# A minibinder interface on a Paenisporosarcina SipL SPOCS domain-containing protein

The target, a SipL SPOCS domain-containing protein from Paenisporosarcina, is represented by this sequence: MNQVNWKLQEVFYFPESFGVPTNAARIEVKPQVEFQQVKGVSSLYGIYHIAAHVAFQPGECEHHGTSEWVSIEDLDMNGENGYFEYAVPLFVELPPNYVHGKVEPEIHLSDVNASVTDEKTLKVEWSVTCSYELPEPRESSSVEVFTEPVNSTSEENPVVKENVALPFFLSDLKDGYSVYEVK

The starting design is a 92-residue minibinder: GRFRFEFTKDPEKDQNQIQRAVREQPIEDVIDALQEQLAEARRESPRFAATFARQQEELAGVRASARGMPDIEVRRELRRLFLRMYHRVALQ

Backbone model:
């Protein structure tokens, strides 16, 4: 069983007419995932479905925004609490040696957290773990080892990180996200 | 008037349209609009036709159970289906 993990976040801001956001009450992030294989590339495709409750207080909220934040323009209001949902694209490319079998690749989420920032935004964070199986190496194929770039100077990353390029989402999340969707 | 969703290829703006439409339009109009979009997507994307067909079955299930659910729960189920459909259509 191979596992790769990384962290994601999304930052939301709200209309001034709803008042001042003060805390996140309840946050839920769930994966909705399908396996697909296109032109020999195996991947997991879908969304991280965010559902959030945000508490507001009466007061003026200075208008602000940046292209890095997501504007939530409509909420289901119940008193001081607003409820909204948002979908963040999920795309995980499995390593080239992955063979689809009876055990499906899995996405698990953990460490779901939300906080209201000084800039009156809601920051939602979560950790992602992708689990999958690779075919067992052939025992009689010890010769295969000879053909690998053994002369390579990199000896670490022996296991999961080589087989699944770390989702570059972690370092340039917004850039990777934009590239996949604008076309 | 019938609700019509217009994709702009900006996920933030498009998802705000979806959330507003699901909240504001009559439930039957939301269901009909989603059904029509799924049917069109199924015809236009033969490679993903099975995926959209499964989504049509899920939508039919929501329609069948809607009378036994509070309106807000029906709208939340429709929102979830809309967001999944949007993601597949916009990012293909």
């Amino acid at each position: 069983m191979n596992q790769v993990n990384w962290k994601l976040q999304e930052v939301f801001y709200f209309p001034e007419s709803f008042g001042v956001p003060t805390n996140a009450a309840r946050i839920e992030v769930k994966p909705q995932v399908e396996f697909q294989q296109v032109k020999g590339v195996s991947s997991l495709y879908g969304i991280y479905h965010i559902a959030a409750h945000v508490a507001f207080q009466p007061g003026e909220c200075e208008h602000h925004g940046t292209s890095e934040w997501v504007s939530i323009e409509d909420l289901d209001m119940n008193g001081e609490n607003g409820y909204f949902e948002y979908a963040v694209p999920l795309f995980v490319e499995l390593p080239p040696n992955y063979v689809h079998g009876k055990v499906e690749p899995e996405i698990h989420l953990s460490d779901v957290n939300a906080s209201v920032t000084d800039e009156k935004t809601l920051k939602v964070e979560w950790s992602v773990t992708c689990s999958y199986e690779l075919p067992e190496p052939r025992e009689s194929s010890s010769v295969e080892v000879f053909t690998e770039p053994v002369n390579s100077t990199s000896e670490e990353n022996p296991v999961v990180k080589e087989n699944v390029a770390l989702p570059f989402f972690l370092s340039d999340l917004k850039d990777g996200y934009s590239v996949y969707e604008v076309k | 008037g019938r609700f019509r969703f217009e994709f702009t290829k900006d996920p933030e703006k498009d998802q705000n349209q979806i959330q507003r439409a699901v909240r504001e339009q009559p439930i039957e109009d939301v269901i009909d609009a989603l059904q029509e979009q799924l049917a069109e997507a199924r015809r236009e994307s033969p490679r993903f036709a099975a995926t959209f067909a499964r989504q049509q079955e899920e939508l039919a299930g929501v329609r069948a159970s809607a009378r036994g659910m509070p309106d807000i729960e029906v709208r939340r189920e429709l929102r979830r289906l809309f967001l999944r459909m949007y993601h597949r259509v916009a990012l293909q």

The site spans several target strands and an adjoining loop. Binder helix 1 follows the loop from target V70 to D74 and hydrogen-bonds to the backbone of target S71, E73, E85 and A87. Helix 4 lies across the strands, meeting target Y45, I47 and P89 and the acidic E34, D76 and E85. All structures and effects on binding described here are computed predictions, not measurements. Each variant is compared with the template, the best design up to that point, and mutations always refer to the binder.

## Helix 4 and the target's strands

The first variant pairs H87N with L91F. Binder H87 touches target G46, I47 and P89 and hydrogen-bonds to the G46 backbone, while binder L91 rests on target Y45. The pair is predicted to be neutral, and the template stands. The asparagine retains contact with target I47 and the phenylalanine only grazes Y45. In the shifted pose, binder R20 reaches target D74, which may offset the losses.

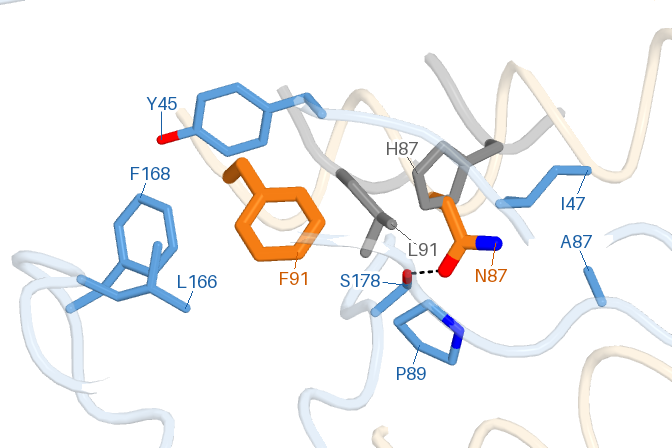
H87N and L91F near target Y45, I47 and P89, with old side chains in gray, new ones in orange and target residues in blue. In every panel, a dashed line is a polar contact in that particular model; a bond that most other predictions lack is treated as absent in the text.

Q17A changes a helix 1 residue with no stable target contact, and the accompanying R84Y replaces a helix 4 arginine lying against target Q32. The modelled interface improves, and both mutations enter the template. Binder Y84 covers target Q32, G46 and I47, while binder H87 releases target G46. An aromatic ring plausibly suits this strand surface, although its effect cannot be separated from that of Q17A.

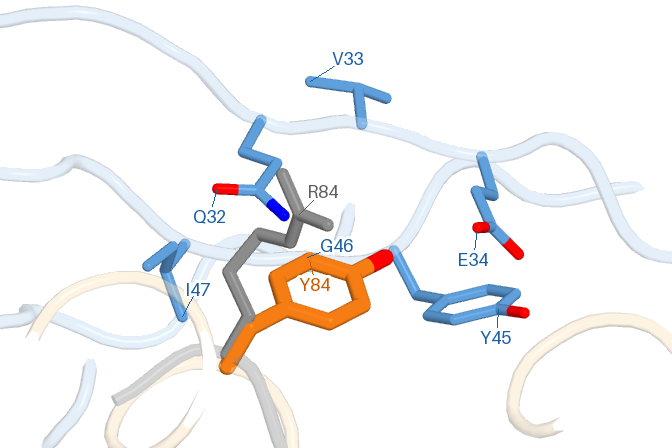
R84Y beside target Q32, G46 and I47, with the old binder laid onto the new pose.

## The margins of the interface

F3M and E6V alter the binder's N-terminal loop, where neither original residue consistently touches the target. Together they are predicted to diminish binding and are dropped. The pose moves and the valine meets target Y177, a gain that does not explain the result.

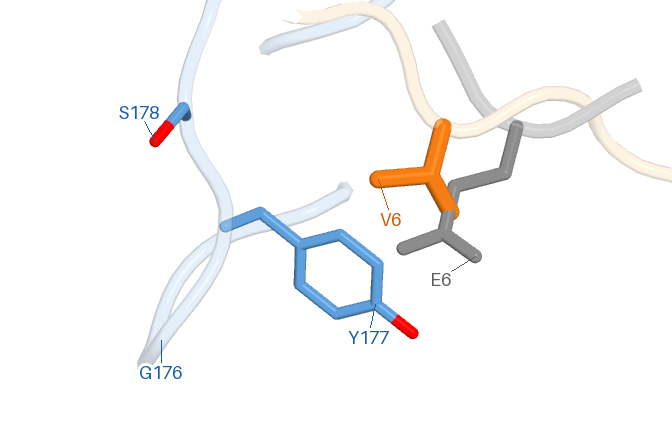
E6V near target G176, Y177 and S178.

Another pair of loop mutations, F5L and Q25M, also replaces residues without lasting target contacts. The modelled interaction is essentially unchanged, so the template is retained. Neither new side chain engages the target, despite a shift in pose.

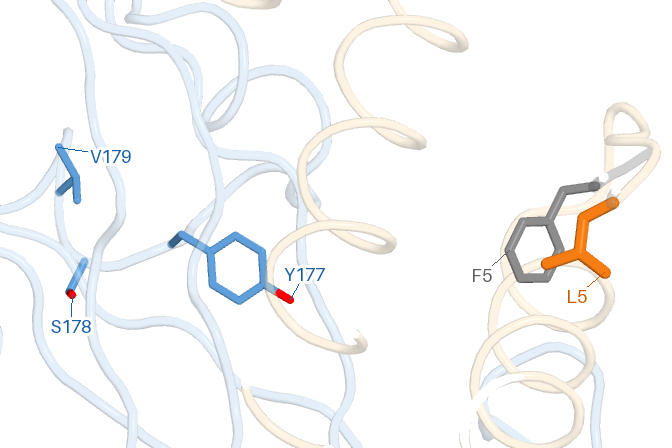
F5L alongside target Y177, S178 and V179.

Y86D places an acid in helix 4, at a tyrosine that has no regular partner on the target. This mutation is predicted to be deleterious and is not kept. The aspartate finds no partner either, so the effect is probably indirect: a short, charged residue with low helix propensity may support the binder's fold less well than the ring does.

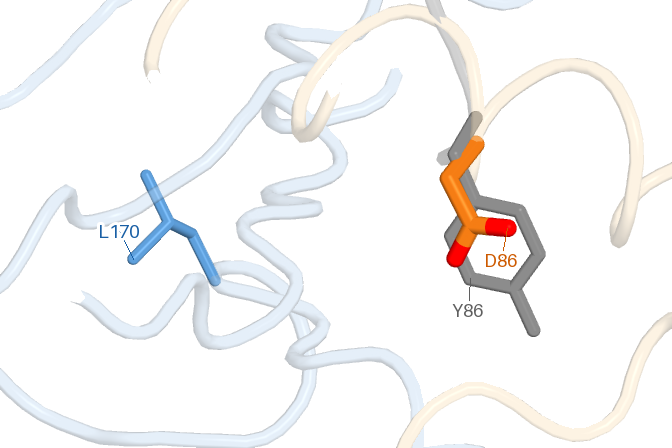
Y86D in the vicinity of target L170.

The next variant combines F5I in the N-terminal loop with D14T in helix 1, neither position being in steady contact with the target. The modelled interaction gets much stronger, and this becomes the template. The new residues still lack stable contacts, but the pose adjusts: binder Q19 hydrogen-bonds to the target D74 backbone and binder R88 pairs with target E34, while binder R23 loses a salt bridge to target D76. Better seating of the helices is a possible cause, and neither mutation can be credited alone.

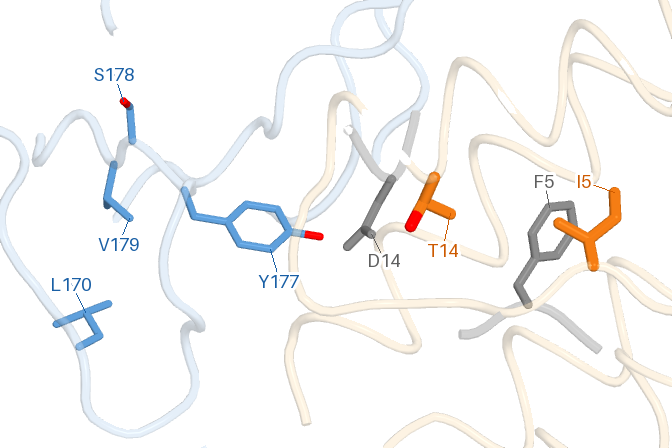
F5I and D14T with target L170, Y177, S178 and V179.

## Contacts with the target's backbone

K9S changes a loop residue that makes no persistent contact, while Q19I replaces a glutamine that touches target F84 and hydrogen-bonds to the backbone of target D74 and E85. The combination is predicted to destabilize the complex and is set aside. Isoleucine merely brushes target D74 and E85. Its inability to form side-chain hydrogen bonds is a likely cause, though K9S may contribute.

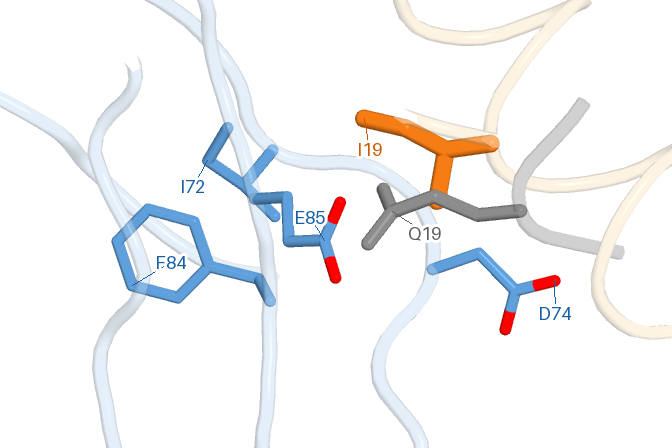
Q19I among target D74, F84 and E85.

H87Y exchanges a histidine that now sits against target I47, A87 and P89, with hydrogen bonds to the target A87 backbone and Y177. The modelled interface deteriorates, and histidine stays. Tyrosine preserves the packing and the bond to target A87, and its backbone bonds to target Y45, but the Y177 links disappear. Binder R47, F48 and R80 also lose contacts. Since the smaller asparagine is tolerated in the first variant, the larger ring may be nudging the binder out of place.

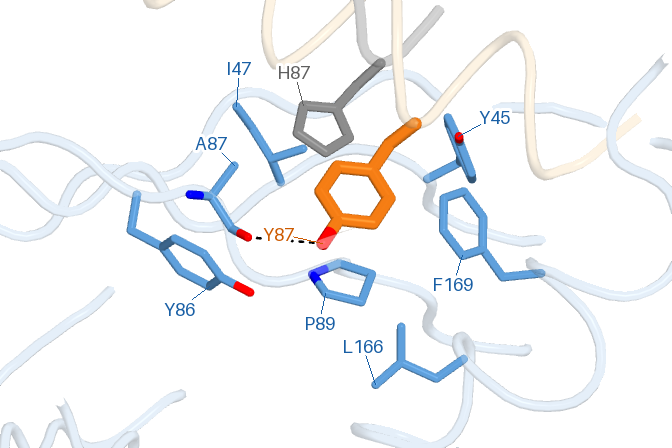
H87Y against target Y45, I47, A87 and P89.

N16Q adds a methylene to a helix 1 side chain that lies on target E73 and hydrogen-bonds to the backbone of target S71 and E73. It is predicted to diminish binding sharply and is rejected. Glutamine keeps the hydrogen bonds but loses the packing. Binder E12 also stops packing against target S71, and binder R20 loses its salt bridge to target E73. This loop appears to favor the close approach that the shorter amide allows.

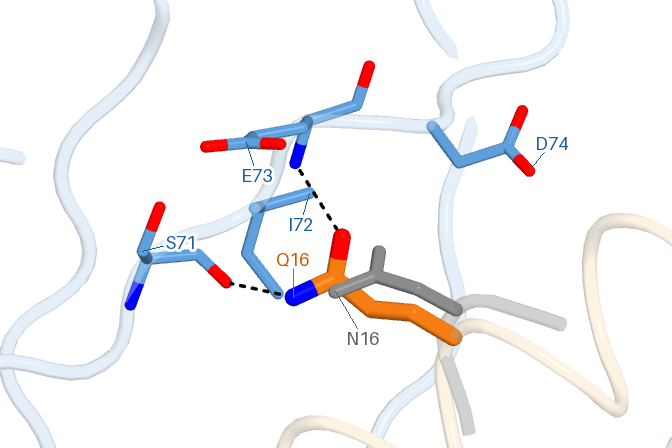
N16Q beside target S71, I72, E73 and D74.

E12D and R54T affect helices 1 and 3. Binder E12 contacts target V70 and S71 and bonds to the S71 backbone, while binder R54 forms a salt bridge with target E34. The modelled interaction gets weaker, leaving the template in place. Aspartate still touches target V70 but trades S71 for a hydrogen bond to target Y86, and threonine makes no stable contact. Reduced reach at either position could be responsible.

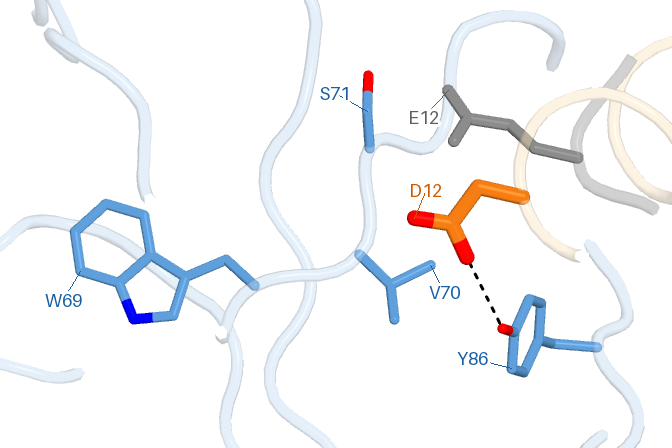
E12D near target V70, S71 and Y86.

## The binder's C-terminal end and the surface around target Y45

Y86R and Q92L replace a helix 4 residue and the terminal residue, neither of which holds on to the target. The pair is predicted to be strongly deleterious and is discarded. Arginine has no steady partner, leucine only skims target F169, and binder R47, R80 and Y84 lose hydrogen bonds to the target. Taken with Y86D, this suggests that a charged residue is a poor substitute for the ring at binder position 86, although Q92L may share the blame.

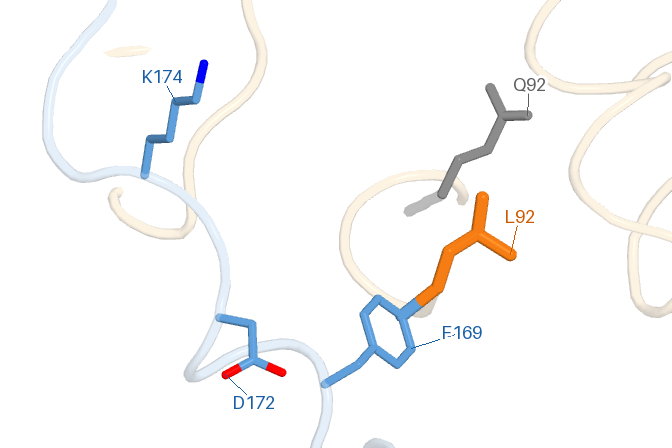
Q92L with target F169, D172 and K174.

R88I replaces a helix 4 arginine that forms a salt bridge with target E34 and leans on target Y45. The mutation is predicted to boost binding and is carried forward. Isoleucine gives up the salt bridge but stays on target Y45, which gains packing from binder F48 and a hydrogen bond from binder T51 while losing one from binder R47. A compact hydrophobic side chain may let these neighbors settle around the ring, and binder R54 still pairs with target E34.

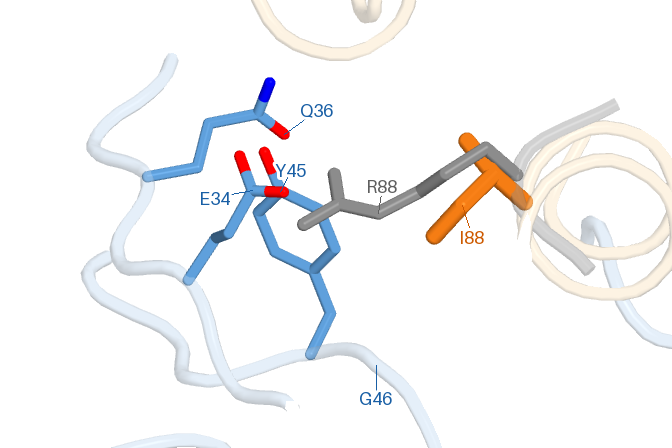
R88I next to target E34, Q36 and Y45.

In helix 3, T51F removes a threonine that lies against target E34 and hydrogen-bonds to both target E34 and Y45. Predicted binding holds level, and the template is unchanged. Phenylalanine keeps the packing without the hydrogen bonds. New contacts from binder R80 and Y84 to target Q32 may compensate.

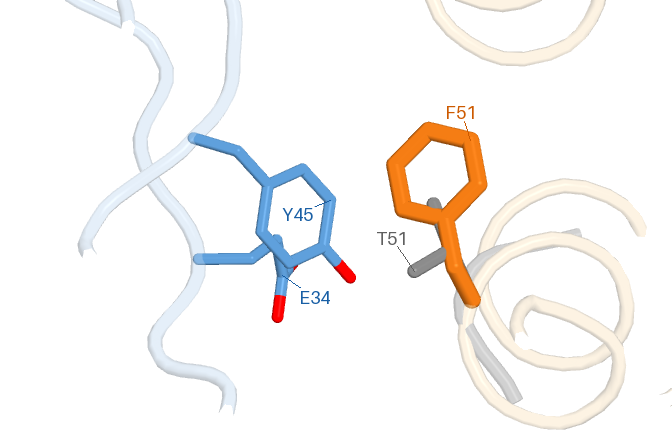
T51F beside target E34 and Y45.

## The flanks of helices 1 and 4

P11D replaces a helix 1 proline in glancing contact with target Y86, and R76M a helix 4 arginine resting on target Y83. The modelled interface deteriorates markedly, so neither is adopted. Aspartate hydrogen-bonds to target Y86 and methionine remains on target Y83, so the contacts offer little explanation. Both mutations make the binder's net charge more negative, which may be unfavorable against this acidic target.

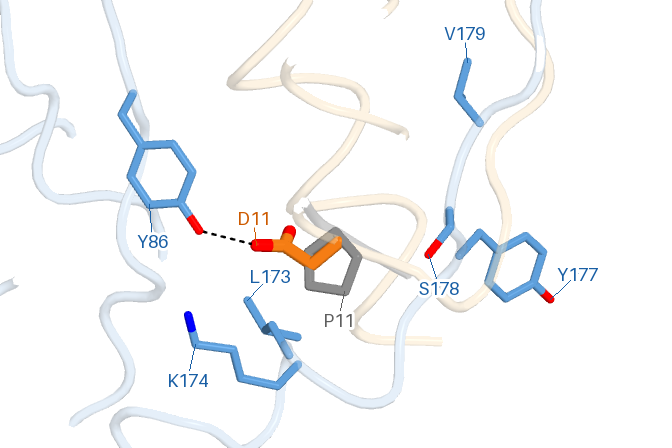
P11D near target Y86, K174 and Y177.

R20M removes the charge of a helix 1 residue that forms a salt bridge with target E73 and touches target D74. The change is predicted to be neutral and is not taken up. Methionine lies against target D74 and Y180, and binder F3 also reaches target Y180. Added packing seems to balance the lost ion pair.

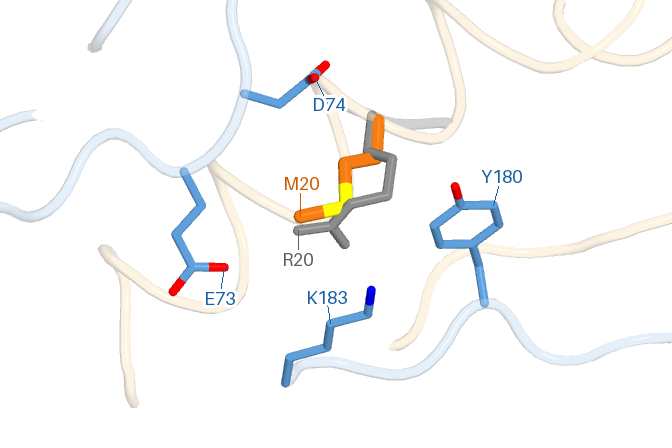
R20M with target E73, D74 and Y180, the old binder being overlaid on the new pose.

A90R lengthens a residue near the end of helix 4 that has no consistent target contact. The modelled complex is about as stable as before, and alanine remains. Arginine reaches target F168 and binder R47 settles against target Q36, but these peripheral contacts apparently add little.

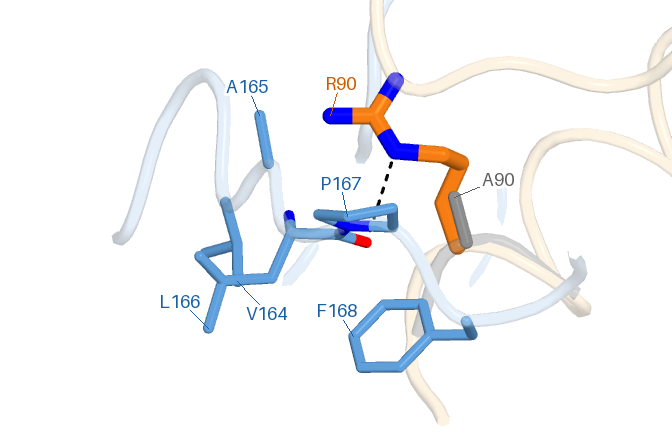
A90R near target L166, P167 and F168, with the old binder superimposed on the new pose.

## The interface as a whole

The best design carries F5I, D14T, Q17A, R84Y and R88I. Its interface is modelled with confidence, and its predicted binding is far better than that of the starting design.

Its sequence is: GRFRIEFTKDPEKTQNAIQRAVREQPIEDVIDALQEQLAEARRESPRFAATFARQQEELAGVRASARGMPDIEVRRELRRLFLYMYHIVALQ

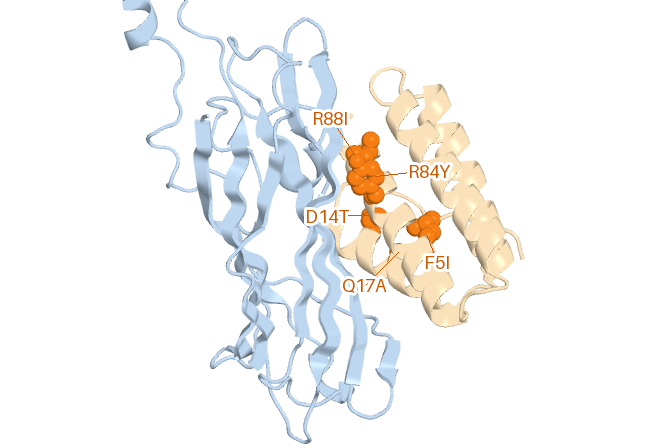
The final complex, with the target in pale blue, the binder in pale orange and side chains that differ from the start as orange spheres.

Along helix 1, the predictions favor polar side chains sized to hydrogen-bond with the target's backbone: binder E12, Q15, N16 and Q19. The evidence is clearest for N16, where even glutamine is very costly. Across the strands, they favor an aromatic residue at binder position 84, histidine over tyrosine at 87, and a compact hydrophobic residue at 88 against target Y45. Binder R23, R54 and R79 pair with target D74, E34 and D76, whereas the salt bridges from binder positions 20 and 88 appear dispensable.

Positions without direct contacts also matter in the models, which prefer binder I5 and T14 as a pair and tyrosine over a charged residue at 86. With less certainty, because these mutations are tested in pairs, the predictions argue against shortening binder E12 or R54, making position 19 hydrophobic, or shifting the charge at positions 11 and 76 toward negative.